Single substitutions in a nanobody against a restriction endonuclease

The target was a bacterial restriction endonuclease.

Target sequence: MLRIDTVLTNQELMDVFKCGNAGGMRRSKKTNSLVLIFDHTKHLYDDVWKGDTLHYTGMGAEGEQQLDFQQNKTLVESRTNGVKVHLFEVFEPKKYSYIGEVYLADEPYQEKQKDKNGLLRNVWIFPLKRK

Starting nanobody, numbered sequentially along the chain: QVQLQESGGGLVQAGGSLRLSCAASGNVLNLGFRGWYRQAPGKEREFVAGILNGYTFYADSVKGRFTISRDNAKNTVYLQMNSLKPEDTAVYYCAALDRLEFRYYWGQGTQVTVSS

In silico complex, binder last:
């Protein structure tokens, strides 16, 4: 069992969750989990804490994001399919701080954010709370 | 509820030092991450330094010059700022994440001004 406030390397995170080595949303079928990364060192996604809720930006670095794309879909379906969702924060590269298990607490919504090329596009925002 | 109160800001010449304090009061037993952010006029708030379970984190711009530490008995986090530069001029905010409430708390900020 992973304890809250444990700081992992990327390799340690991969070993615990059996997930991929990159990206902000990492699915593992082996552990039936989804790992979310809130990385304060990057400016591509405008994730933000609002009270007790993290408003987490979905995946899709370029152009309009799709709610049914890859791990965006996994996150929506996690409300009903038993997939466990785990949140990490990164304040300094290569240091992943375990925040805890989270759940999708409200309906996803859209807002405009810049893509990797600086162009405004709609992204999907997932309101997450701690289990 | 958690209240955070910064102190120690002020005016200092380039090359000088300041020590900021962030005292936490209220329901502090579930606080985990403690950190400092700063915001200069016309710029976005940026991460400066953080501490969690003995781990420390620093933005590249302050590494080697700033040191974060804590005194658990006083529920206080400190930011020792050495070799200050005019670019460090900003309002400094302390922050804490309550693990149980899943909520960030923020102080009101303290001004640091570094003159050349």

All structures, and the direction of every change in binding, were computed predictions that no measurement confirmed.

1. The first variant changed N to G at position 30 in CDR1, where the asparagine had no consistent contact with the target. The substitution was predicted to be neutral, and the starting design remained the current lead. Glycine made no lasting contact either, which suggested that this side chain contributed little.

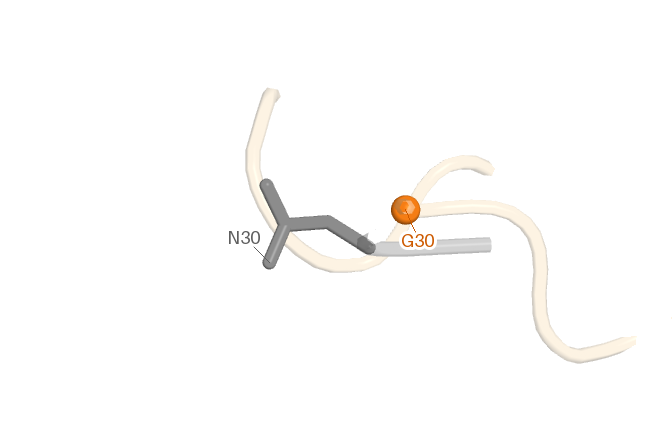
N to G at position 30, with the old residue gray and the new one orange; target residues, otherwise blue, are too distant to appear. These views use one predicted model apiece and draw its polar contacts as dashes; the text follows the consensus of the predictions, so the two can differ.

2. In CDR3, R to Y at position 103 replaced an arginine lying against target G51 and D52. Predicted affinity fell, and arginine was kept. Tyrosine touched the same pair, but binder F102 lost its packing against target L87, as did binder Y104 against target E89. A flexible, positive side chain may have suited the acidic D52 better than a rigid ring.

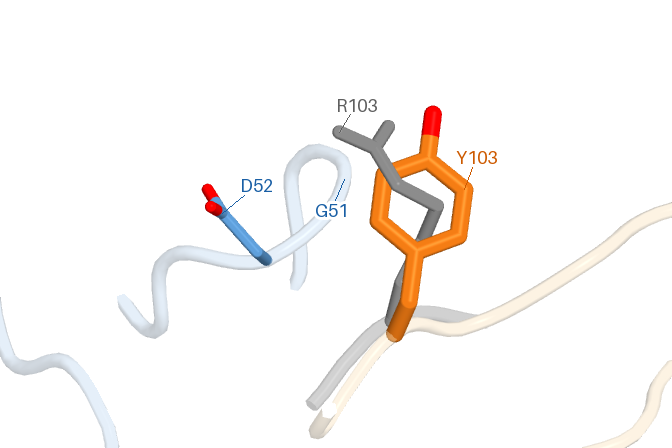
R to Y at position 103, beside target G51 and D52.

3. Binder F33 in CDR1 rested against target F91, and this variant changed F to I at position 33. The modelled interaction got weaker, so the current lead stood. The variant could not be placed reliably on the target, leaving its contacts unknown; loss of the pairing between two aromatic rings was a plausible cause.

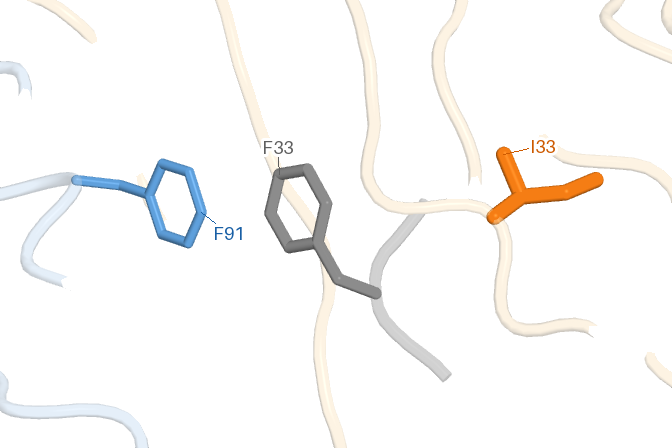
F to I at position 33, overlaid on the earlier design's pose, with target F91.

4. The substitution L to V at position 100 shortened a CDR3 residue that only grazed target R130. It was predicted to strengthen binding, and this variant became the current lead. Valine's contact with R130 was just as marginal, so the contacts did not explain the gain.

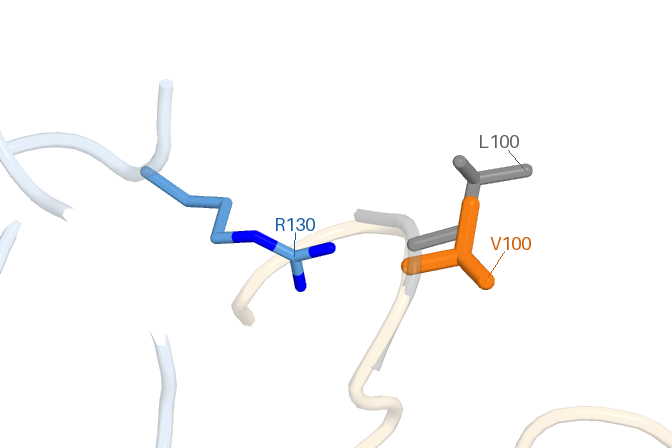
L to V at position 100, near target R130.

5. In CDR2, T to I at position 56 altered a residue that formed a backbone hydrogen bond with target K95. The change was predicted to be deleterious and was dropped. Isoleucine merely brushed target E92 and K95, without that bond. Binder Y104 gained a backbone-to-backbone hydrogen bond with target G51, but binder R99 and F102 lost packing against target I4 and L87, respectively. The larger, nonpolar residue may have shifted how the nanobody sat.

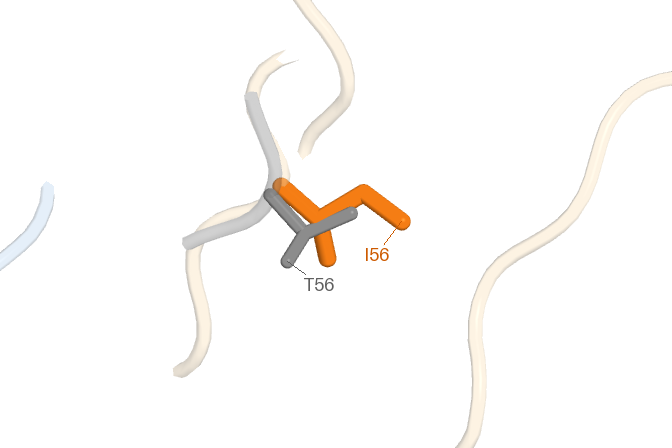
T to I at position 56, with no target residue near enough to draw.

6. Binder F102 in CDR3 nestled among target W49, L87, I99, V102, K129 and R130. With F to Y at position 102, predicted affinity fell, and phenylalanine stayed. Tyrosine retained only W49 and R130. Binder L97 also lost its packing on target I99, and binder R99 lost both its contact with target I4 and its backbone hydrogen bond to target R130. This largely hydrophobic patch probably accommodated the added hydroxyl poorly.

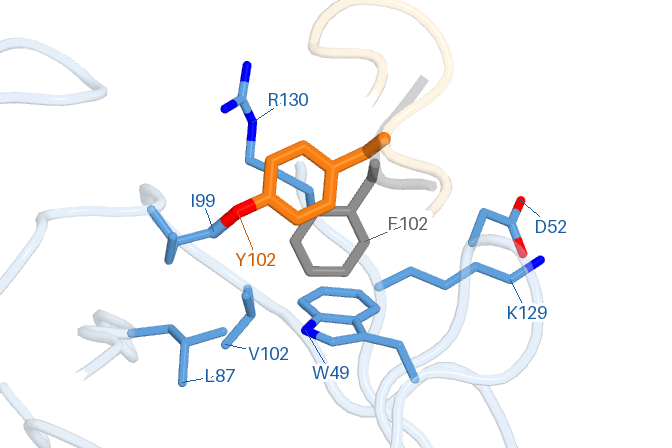
F to Y at position 102, among target W49, D52, L87, I99, V102, K129 and R130.

7. The substitution D to V at position 98 removed a CDR3 charge that had no stable partner on the target. The modelled interaction got stronger, and V98 joined V100 in the current lead. Valine had no stable partner either, but binder F102 gained a backbone hydrogen bond to target W49, while binder L97 loosened from target I99. The benefit was presumably indirect, perhaps through the shape of the loop.

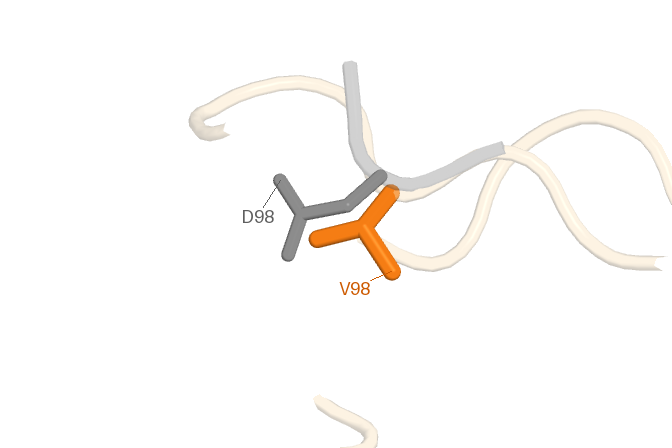
D to V at position 98, with no target residue within drawing range.

8. This variant carried F to R at position 33, replacing the ring that lay against target F91. It was predicted to weaken binding and was set aside. Arginine still packed against F91 and added a salt bridge to target E89. That ion pair apparently did not repay the loss of the aromatic ring or the cost of partly burying a charge.

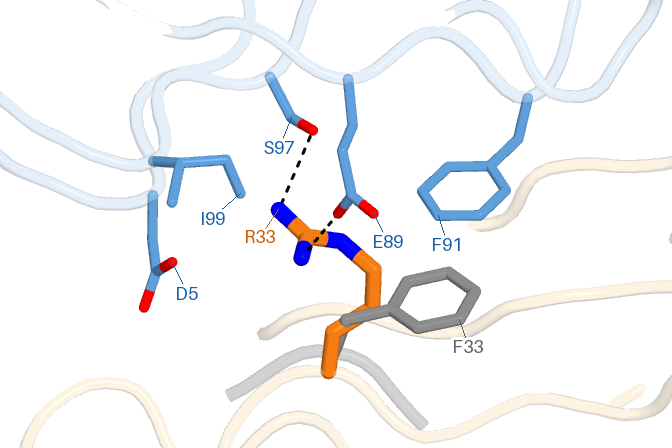
F to R at position 33, with target D5, E89, F91, S97 and I99.

9. In the current lead, CDR3 residue L97 made only glancing contact with target W49, E89 and I99. The substitution L to F at position 97 was predicted to be beneficial and was carried forward. Phenylalanine packed against W49 and I99, although binder F102 lost its backbone hydrogen bond to target W49 and its contact with target L87. The larger ring probably filled hydrophobic space that leucine had scarcely reached.

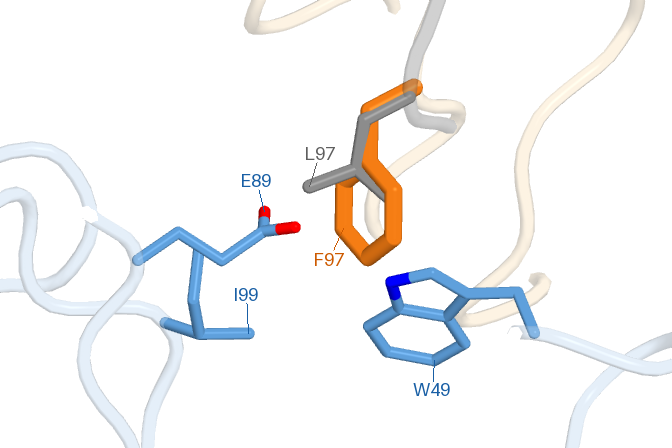
L to F at position 97, facing target W49, E89 and I99.

10. With F to E at position 33, an acid replaced the binder's aromatic partner for target F91. Predicted affinity fell sharply, and the current lead was unchanged. No dependable bound arrangement emerged. Glutamate likely sacrificed the ring packing, as the other replacements here had, and may also have been repelled by nearby target E89.

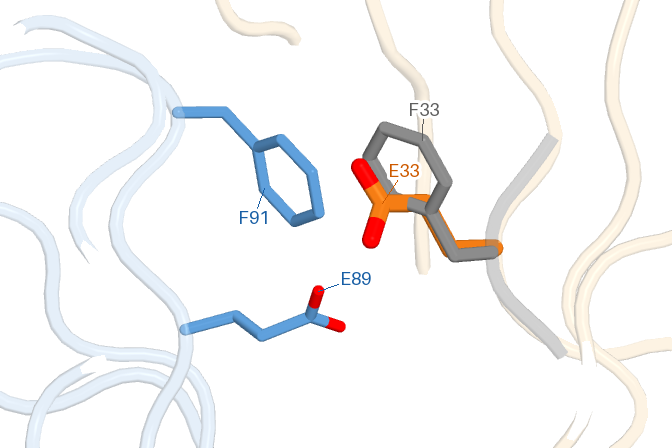
F to E at position 33, superimposed on the earlier design's pose, with target E89 and F91.

11. Binder Y58 in CDR2 made a backbone hydrogen bond to target E92, and Y to G at position 58 removed its side chain. The modelled interaction weakened, so tyrosine was retained. The hydrogen bond survived, and the contacts offered no explanation. Glycine may have made this stretch of backbone too flexible.

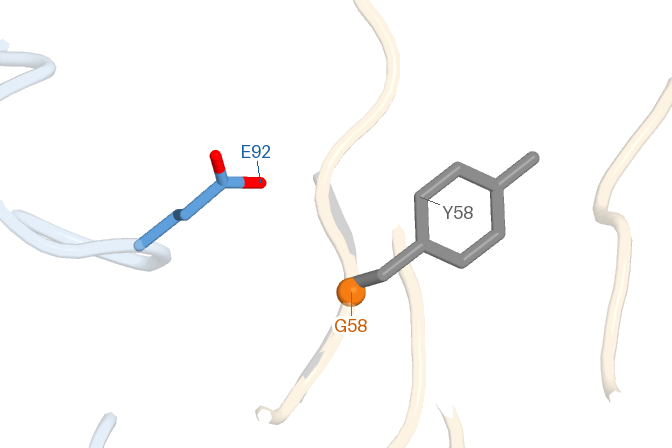
Y to G at position 58, next to target E92.

12. In CDR3, Y to F at position 104 removed the hydroxyl from a residue that packed against target W49 and E89 and hydrogen-bonded to E89. This was predicted to be strongly deleterious and was not kept. Phenylalanine touched target H40, Y45, W49 and E89, and binder F102 regained its backbone bond to target W49 and its packing on target L87. The hydrogen bond to E89 was gone, however, and seemed to matter more than the added contacts.

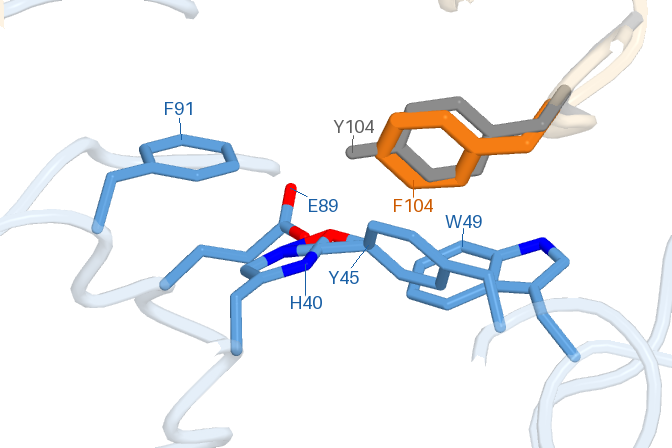
Y to F at position 104, with target H40, Y45, W49, E89 and F91.

13. The substitution F to L at position 102 replaced the ring then seated against target W49, I99, V102, K129 and R130. The modelled interaction got much weaker, and the variant was discarded. Leucine reached target W49, D52 and R130 only, and binder F97 lost contact with target I99. Together with the tyrosine result, this suggested that the site needed both a ring's bulk and a nonpolar tip.

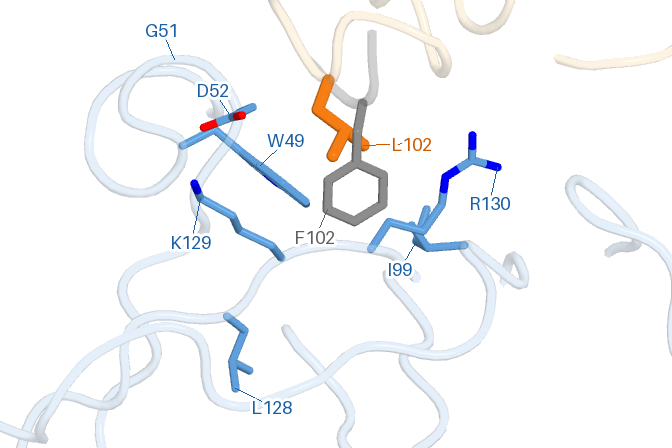
F to L at position 102, among target W49, G51, D52, I99, L128, K129 and R130.

14. This variant changed Y to I at position 104, where tyrosine contacted target W49 and hydrogen-bonded to target E89. Predicted affinity fell, leaving the current lead in place. Isoleucine lay against target Y45 and W49, and binder F97 also reached Y45. Binder R99 stopped packing against target D5 and gained a salt bridge to target E89 and a hydrogen bond to target S97. The missing hydroxyl was again the likely cost; a substitute partner for E89 may explain why the fall was smaller than with phenylalanine.

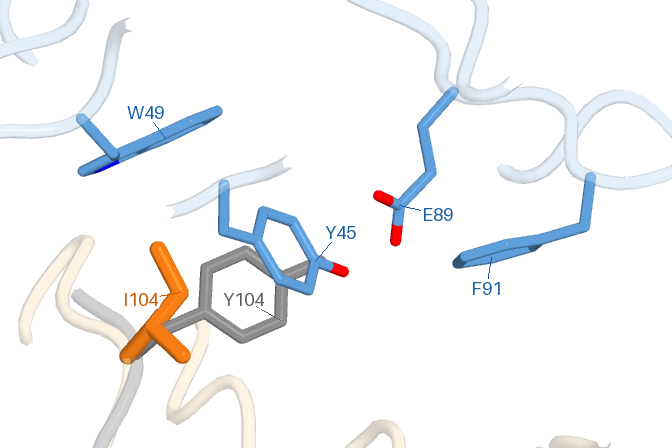
Y to I at position 104, with target Y45, W49, E89 and F91.

15. Binder F57 in CDR2 sat against target V7, F91, E92 and K95, and F to W at position 57 enlarged its ring system. The substitution was predicted to weaken binding greatly and was rejected. The variant's placement was too uncertain to assign contacts. Tryptophan may have been too bulky for the space.

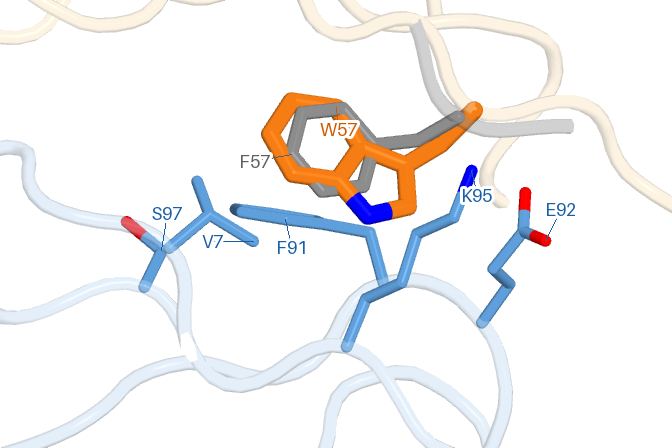
F to W at position 57, with target V7, F91, E92, K95 and S97.

16. With F to Q at position 57, a polar side chain replaced the same ring beside target V7, F91, E92 and K95. Predicted affinity dropped steeply, and phenylalanine was retained. Again no reliable complex was obtained. Glutamine presumably lacked the flat, nonpolar surface for this spot, while the tryptophan result suggested that size mattered too.

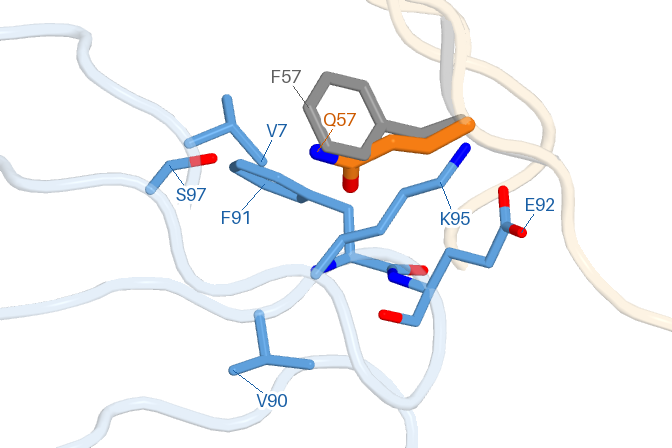
F to Q at position 57, laid over the earlier design's pose, with target V7, V90, F91, E92, K95 and S97.

The best design was variant 9, which combined L to F at position 97, D to V at position 98 and L to V at position 100. Its predicted affinity was far above that of the starting nanobody, and its interface was modelled with confidence.

Final sequence: QVQLQESGGGLVQAGGSLRLSCAASGNVLNLGFRGWYRQAPGKEREFVAGILNGYTFYADSVKGRFTISRDNAKNTVYLQMNSLKPEDTAVYYCAAFVRVEFRYYWGQGTQVTVSS

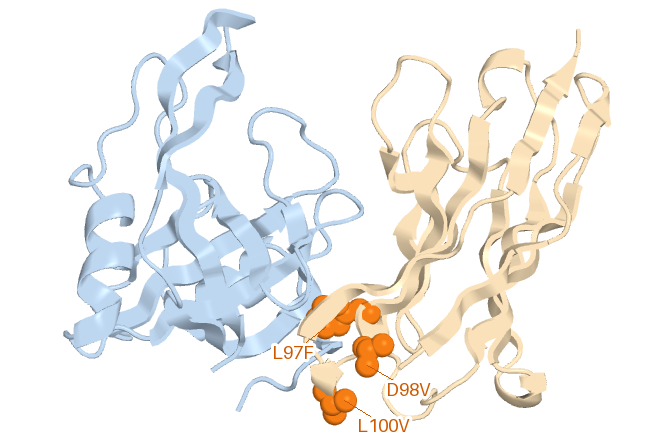
The final complex, with the target pale blue, the binder pale orange and the side chains that differ from the start as orange spheres.

Overall, the predictions favored closely fitting aromatic rings on two target patches. Around target F91, binder F33 and F57 carried the packing, alongside the untested framework residue F47. Around target W49 and I99, phenylalanine was preferred to leucine at binder positions 97 and 102.

Among polar residues, the predictions favored binder Y104 for its hydrogen bond to target E89, binder R103 beside target D52, and binder T56 and Y58, which made backbone hydrogen bonds to target K95 and E92. Salt bridges from binder R99 to target D5 and from binder K63 to target E92 were present in both the starting and final models but were not probed. Valine was favored at binder positions 98 and 100 despite little direct contact, although V100 made a backbone hydrogen bond to target R130 in the final model.

The binder changes to avoid, by these predictions, were a charged or branched aliphatic residue at 33, a larger or polar one at 57, an added hydroxyl or a lost ring at 102, and loss of the hydroxyl at 104, along with isoleucine at 56, glycine at 58 and tyrosine at 103.